Mutating a minibinder against the nitrite reductase small subunit

The target is the nitrite reductase (NAD(P)H) small subunit, or possibly one domain of it: MLEDVCSLEELAEGRPTVVKLKGREIAIIRWRDEVHAVRNICPHQTQSFSCANVRPNFTAGHVGGLAVDVADPVMVCPVHTWSFHLKTGRCTVDESLRIRRYETVVQDGRLLIDVSS

The starting minibinder is: QEINLKDFIKGFKGVDETAKRYFREIIKLYRKINRAAKNKNKDPKRLRRLYKKAARVLNKIFDSSGGVDEDVIEKEMESIVERLDKILKKLKKQ

Backbone model:
């Protein structure tokens, strides 16, 4: 079931916005043309993402050099500096570790979230 | 080649002293990459390790900028990538 959360204009670019929806805390991140919704609990030590940095992720290129995809941001846990891809929820250094993602829909300038997804 | 740190930082707004230390570290890493790339017995694992460390330092530079808006983030990132690409190309040609 999609829940109406807020207008898209209320979301700051690149900073988590924490909301409580159906008894769950959800961190919402607007990045470029996408909106991501995740459970507001770092799986490592139950830390909130409210102060988390969001940034592109630099890596070593396959054949040498540096690589980055500005459309594939990570959210950095404020306590342990573990980072999670917002598009997949997977940790950058341990792909078996994930943050819970929720489906988002933008309709008529409003953000809707499916907390059962 | 020596890298002028002041010119390098001019395109990256919001740089504090912590970020300046990381910039100096990234320059040292590229000097190591240049030496490793010129070695007759090139070690691909060492080169990849050096690039991984450079990537980690770049991520720390961006983290040190903290709390900047979208336009600043895009401009700073483009400036860093552009400058590092120029430095890398110069080092590879030498």
């Amino acid at each position: 079931m999609l829940e109406d959360v807020c207008s898209l204009e209320e979301l700051a670019e690149g900073r988590p916005t924490v909301v409580k929806l159906k008894g769950r805390e959800i961190a919402i991140i607007r990045w470029r043309d996408e909106v991501h919704a995740v459970r507001n609990i770092c799986p490592h030590q139950t830390q909130s993402f409210s102060c988390a940095n969001v940034r592109p992720n630099f890596t070593a290129g396959h054949v040498g050099g540096l690589a980055v995809d500005v459309a594939d941001p990570v959210m950095v846990c404020p306590v342990h500096t573990w980072s999670f891809h917002l598009k997949t929820g997977r940790c950058t250094v341990d792909e078996s570790l994930r943050i819970r993602r929720y489906e988002t829909v933008v309709q008529d300038g409003r953000l809707l979230i499916d907390v059962s997804s | 080649q020596e890298i002028n740190l002041k010119d390098f930082i001019k395109g990256f707004k919001g740089v504090d002293e912590t970020a300046k230390r990381y910039f100096r570290e990234i320059i040292k890493l590229y000097r190591k990459i240049n030496r490793a790339a010129k070695n007759k017995n090139k070690d691909p694992k060492r080169l990849r390790r050096l690039y991984k460390k450079a990537a980690r330092v770049l991520n720390k530079i961006f983290d040190s900028s903290g709390g900047v808006d979208e336009d600043v983030i895009e401009k700073e990132m483009e400036s860093i990538v552009e400058r590092l690409d120029k430095i890398l190309k110069k080092l590879k040609k030498q």

All structures and effects on binding described here are computed predictions, not laboratory measurements.

The first candidate, p.Leu58Ile, is predicted to bind much more weakly than the starting design. Leu58, on the binder's third helix, rests against target Phe58, and with isoleucine the model finds no reliable binding pose. Both side chains are hydrophobic, so branching nearer the backbone may spoil the fit against the ring.

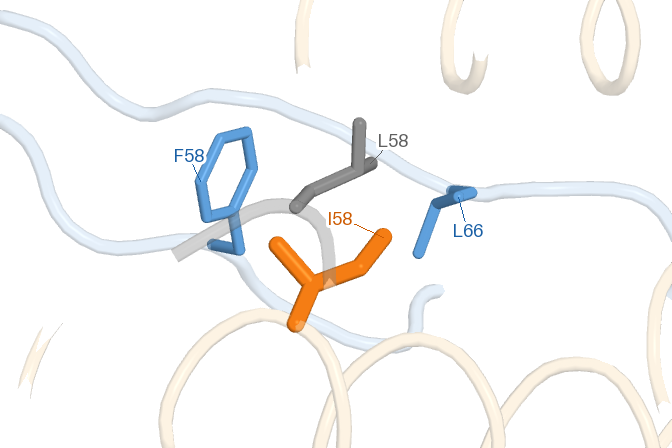
p.Leu58Ile near target Phe58 and Leu66, with the old side chain in gray, the new in orange and target residues in blue. Throughout, dashed lines are the polar contacts of just the one model drawn; a bond that most other predictions lack is treated as absent in the text.

Combining p.Asp63Lys, p.Glu74Ile and p.Met77Ile ranks far lower, and the pose becomes uncertain. Binder Asp63 and Glu74 originally form salt bridges with target Arg55 and Arg32, while binder Met77 lies against target Pro56, Phe58, Val68 and Val70. Removing both acids and putting a positive charge near Arg55 could be costly, but the effects cannot be separated here.

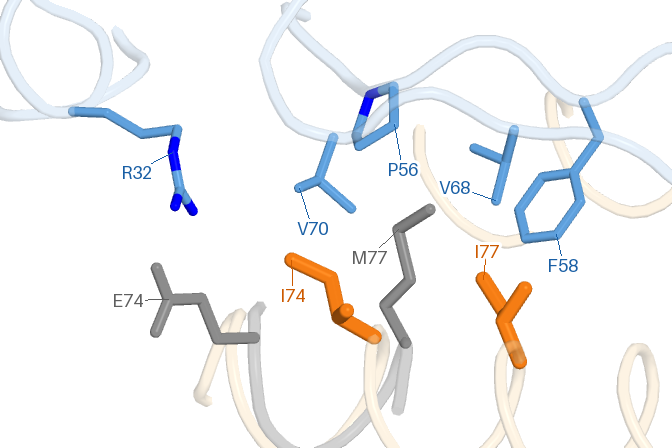
p.Glu74Ile and p.Met77Ile laid onto the earlier pose, near target Arg32, Pro56, Phe58, Val68 and Val70.

Alone, p.Met77Ile is predicted to be about neutral. The shorter side chain, on the fourth helix, keeps target Phe58 but lets go of Pro56, Val68 and Val70, suggesting that methionine's full reach is dispensable. The starting design remains the running best.

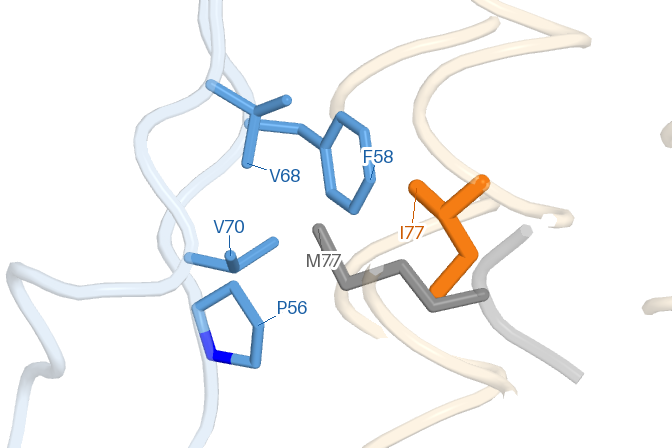
p.Met77Ile with target Pro56, Phe58, Val68 and Val70.

A candidate with p.Tyr30Gly, p.Arg48Lys and p.Glu70Asp underperforms in silico and cannot be placed with confidence. In the running best, Tyr30 touches target Leu66, Arg48 lies on target Ala60 and hydrogen-bonds to the Gly61 backbone, and Glu70 meets target Glu13. Every replacement is smaller and glycine can destabilize a helix, so any of them might contribute.

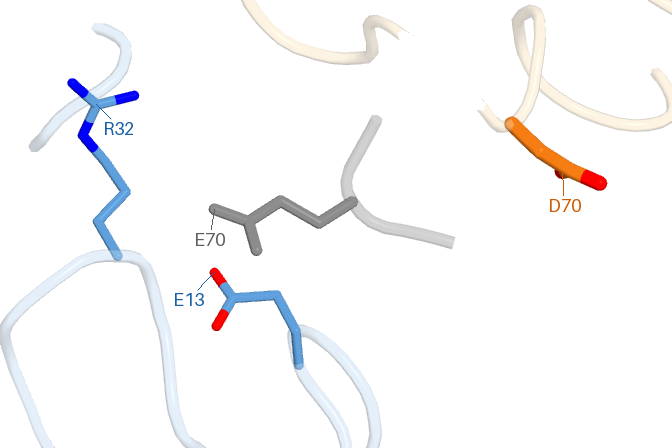
p.Glu70Asp laid onto the earlier pose, beside target Glu13 and Arg32.

The mutation p.Asn59Ser is predicted to diminish binding sharply. Binder Asn59, on the third helix, hydrogen-bonds to target Arg55, Asn57 and the Phe58 backbone, and nestles against Arg55 and Phe58. Serine gives no dependable pose, probably because a short hydroxyl cannot replace an amide that both donates and accepts across this loop.

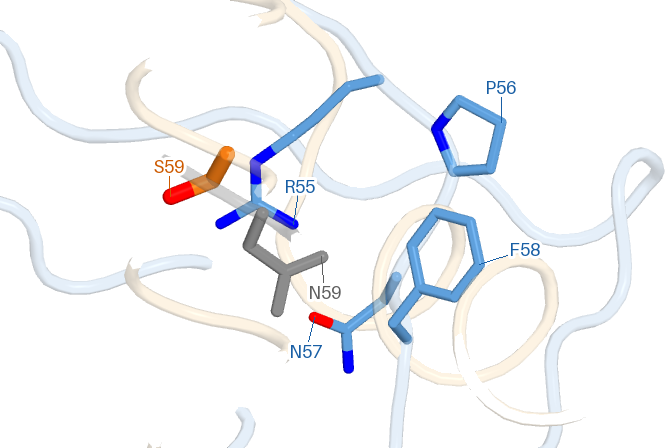
p.Asn59Ser laid onto the earlier pose, by target Arg55, Pro56, Asn57 and Phe58.

Together, p.Arg48His, p.Asn59Gln and p.Phe62Leu are predicted to be strongly deleterious, leaving the placement unresolved. Histidine may not reach target Gly61, glutamine holds the amide farther out, and leucine removes the ring that covers target Arg55 and Pro56. Which matters most is unknown.

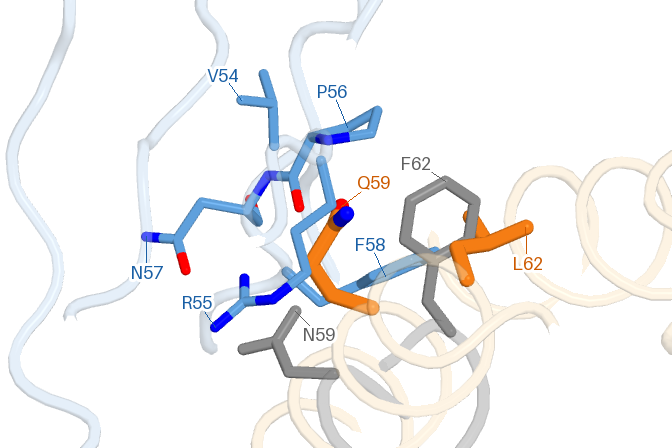
p.Asn59Gln and p.Phe62Leu laid onto the earlier pose, along target Val54 to Phe58.

With p.Asp63Gln, the binder is predicted to bind far more weakly, and no convincing complex emerges. Glutamine is polar but uncharged, so it cannot reproduce the salt bridge from binder Asp63 to target Arg55. Together with the lysine variant, this suggests that the position needs its negative charge.

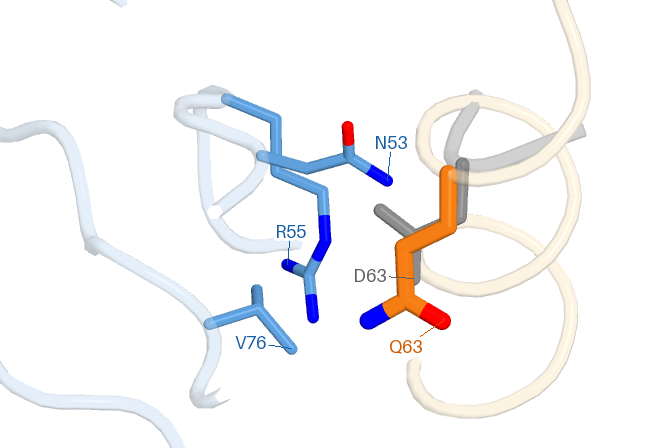
p.Asp63Gln laid onto the earlier pose, near target Asn53, Arg55 and Val76.

The mutation p.Asp85Asn ranks far higher and becomes the running best. Asp85, on the binder's fourth helix, has no persistent target contact, whereas asparagine hydrogen-bonds to the backbone of target Leu66. An amide can donate to a backbone carbonyl as a carboxylate cannot, which may secure this end of the helix. Packing also appears between binder Asn59 and target Asn57, binder Glu70 and target Trp31, and binder Glu74 and target Val70.

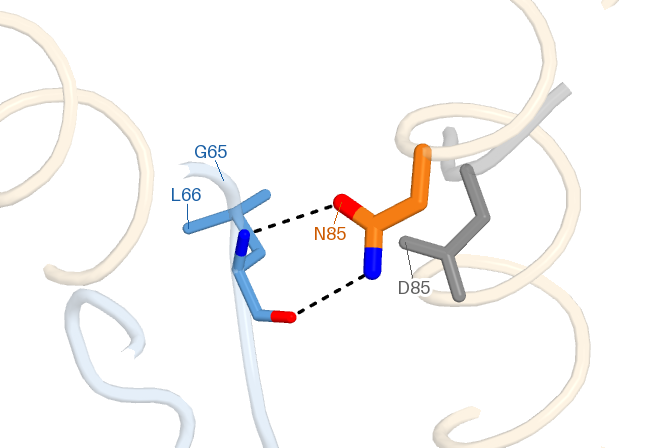
p.Asp85Asn beside target Gly65 and Leu66, with the old binder laid onto the new pose.

On that background, p.Lys92Leu underperforms badly in silico. Neither side chain, near the binder's C-terminus, makes lasting contact with the target. Binder Phe62 gains packing on target Arg55, while binder Tyr51, Asn59 and Glu70 lose theirs on target Ala60, Asn57 and Trp31, respectively. The contacts do not explain how this position has such an effect.

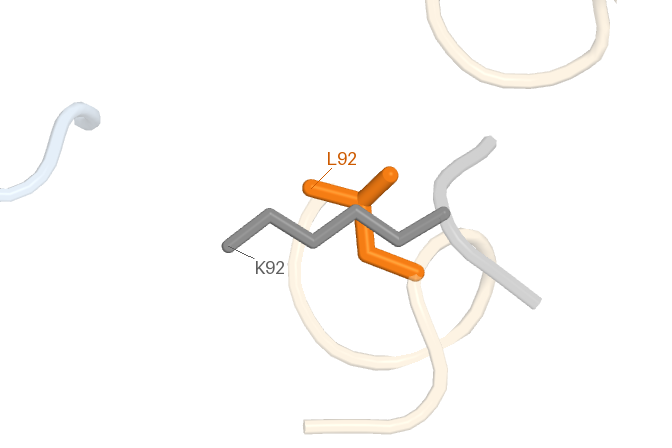
p.Lys92Leu, with no target residue close enough to be drawn.

Introducing p.Ala55Val, p.Asn59Lys and p.Phe62Trp is predicted to weaken binding greatly, with no trustworthy pose. In the running best, all three binder positions touch target Phe58, and Ala55 also meets target Thr59. Larger side chains may crowd this surface, and lysine brings a positive charge toward target Arg55, but no single mutation can be blamed yet.

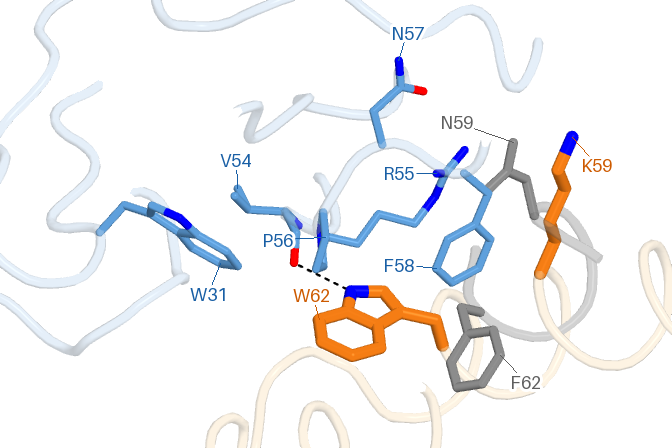
p.Asn59Lys and p.Phe62Trp with target Trp31 and Val54 to Phe58.

By itself, p.Ala55Val also ranks far lower, and the model again cannot settle the complex. The methyl group of binder Ala55 sits against target Phe58 and Thr59, apparently with no room for a branched side chain.

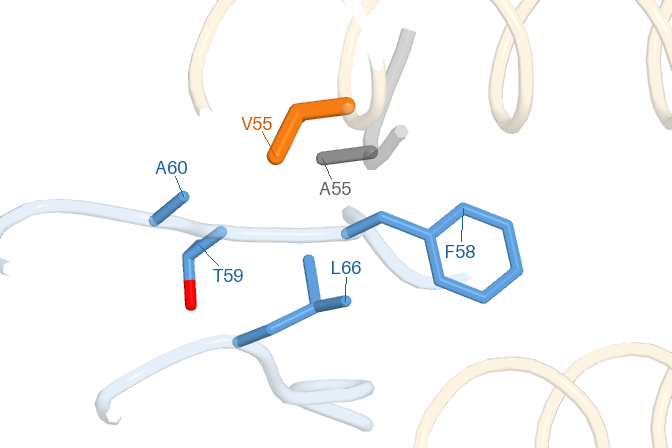
p.Ala55Val among target Phe58, Thr59, Ala60 and Leu66.

The combination of p.Phe62Trp, p.Gly67Ile and p.Glu70Val is predicted to boost binding, and all three join the running best. Binder Trp62 lies on target Arg55, where its broad ring may suit the arginine, in place of phenylalanine's contact with Phe58. Binder Gly67, in a loop, only grazes target Arg15, and isoleucine finds no regular partner. Binder Glu70 touches target Trp31 but sits near the like charge of Glu13; valine removes that likely repulsion and contacts target Glu13, Trp31 and Arg32.

Nearby, binder Asp71 gains a salt bridge with target Arg32, binder Ile73 packs against target Trp31, and binder Glu74 hydrogen-bonds to it, although binder Asn59 loses its packing on target Asn57. The credit belongs to the set, as none of its mutations is tested alone.

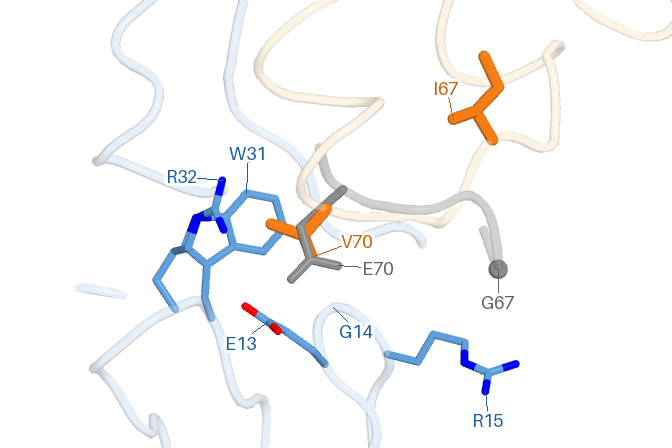
p.Glu70Val and p.Gly67Ile near target Glu13, Arg15, Trp31 and Arg32.

A candidate carrying p.Ala55Val, p.Leu88Phe and p.Lys93Ala is predicted to be highly deleterious and lacks a credible pose. Beforehand, binder Leu88 only brushes target Gly65, and binder Lys93 has no stable contact. Valine's earlier result makes crowding at target Phe58 and Thr59 a sufficient explanation, so little can be said about the other two.

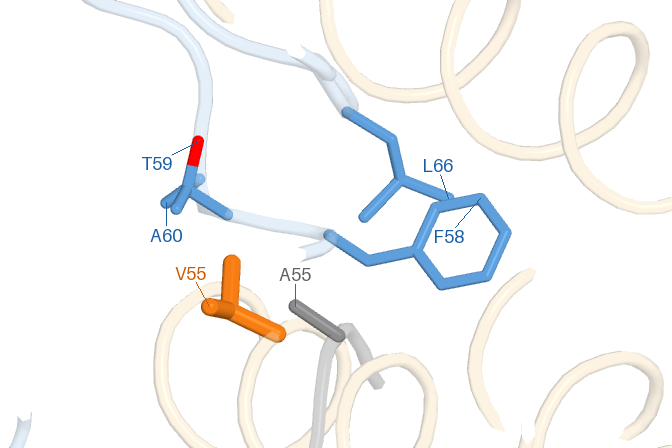
p.Ala55Val laid onto the earlier pose, with target Phe58, Thr59, Ala60 and Leu66.

The mutation p.Tyr51Asn is predicted to bind more weakly. Tyr51, on the binder's third helix, spreads over target Ala60, Gly64 and Gly65. Asparagine keeps Ala60 and Gly65 but loses Gly64, and binder Arg48 drops its hydrogen bond to the target's Gly61 backbone. Glycines leave the backbone exposed, and a flat ring probably covers it better than a small amide.

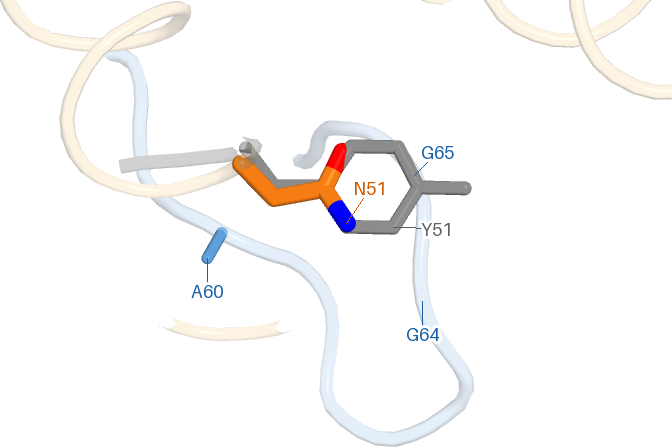
p.Tyr51Asn against target Ala60, Gly64 and Gly65.

Tested singly, p.Asn59Lys ranks far below the running best, with its placement in doubt. Lysine probably cannot reproduce asparagine's hydrogen bonds to target Arg55, Asn57 and the Phe58 backbone, and it carries the same charge as Arg55.

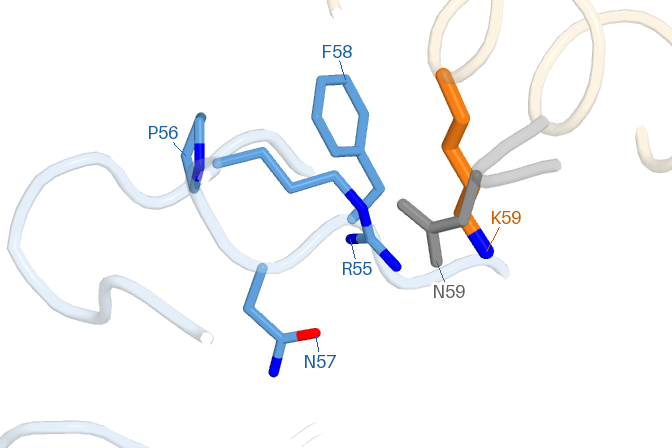
p.Asn59Lys beside target Arg55, Pro56, Asn57 and Phe58.

The single mutation p.Glu74Ile is predicted to diminish binding severely. Isoleucine still rests on target Trp31 and Val70, but gives up glutamate's hydrogen bond to Trp31 and salt bridge with Arg32. Binder Val70 and Asp71 also lose target Arg32, and binder Ile73 loses target Trp31, while binder Trp62 picks up target Pro56. The carboxylate seems to organize this patch in a way that hydrophobic contact cannot.

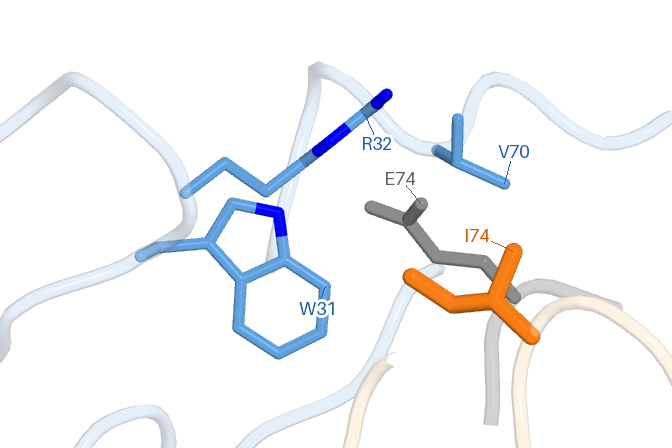
p.Glu74Ile with target Trp31, Arg32 and Val70.

Combining p.Asn59Lys, p.Glu74Ile and p.Glu76Ile underperforms in silico. Binder Lys59 contacts target Arg55 and Phe58, but loses the hydrogen bonds and sits near Arg55's positive charge. Binder Ile74 touches target Arg32 and Val70 without glutamate's polar bonds, and position 76 has no consistent contact before or after. Binder Tyr51 shifts from target Ala60 and Gly65 to Leu66, binder Ala55 leaves target Phe58, and binder Leu47 and Trp62 reach target Val63 and Trp31, respectively. Why the setback is milder than with either p.Asn59Lys or p.Glu74Ile alone is unclear.

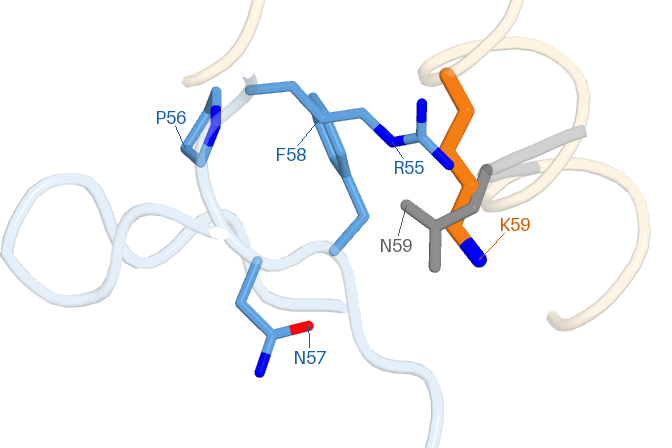
p.Asn59Lys near target Arg55, Pro56, Asn57 and Phe58.

The overall best design carries p.Phe62Trp, p.Gly67Ile, p.Glu70Val and p.Asp85Asn. It ranks far above the start and has a confidently predicted interface.

Its sequence is: QEINLKDFIKGFKGVDETAKRYFREIIKLYRKINRAAKNKNKDPKRLRRLYKKAARVLNKIWDSSGIVDVDVIEKEMESIVERLNKILKKLKKQ

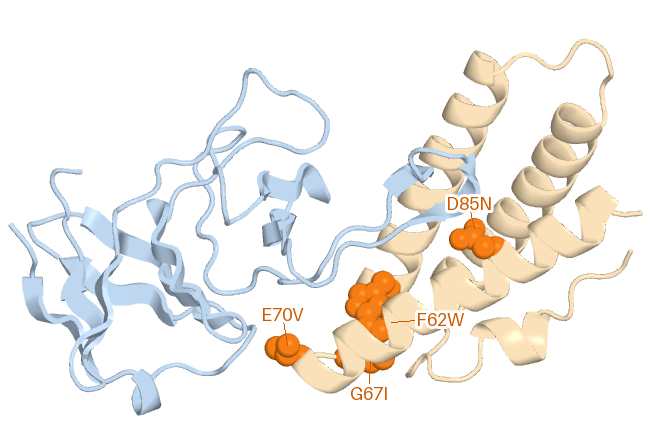
The final complex, with the target in pale blue, the binder in pale orange and side chains that differ from the start as orange spheres.

The predictions favor a close fit around target Phe58, with a small alanine at binder position 55, leucine at 58, and hydrophobic Met77, Ile80 and Val81 alongside; position 77 tolerated isoleucine in the starting design. They favor asparagine at binder position 59 for hydrogen bonds to the target loop from Arg55 to Phe58, and another at 85 for the target's Leu66 backbone. Acids at binder positions 63 and 74 suit target Arg55 and Arg32, with Asp71 in support, and an aromatic ring at 51 suits the target's glycine-rich stretch, next to binder Arg48. Tryptophan at 62 and valine at 70 are favored with less certainty, since they arrive together with Ile67.

The same predictions argue against branching near the backbone at binder positions 55 and 58, replacing Asn59, shrinking Tyr51, neutralizing Asp63 or Glu74, and placing positive charge near target Arg55. They also disfavor leucine at binder position 92, so a position away from the interface cannot be assumed free to change.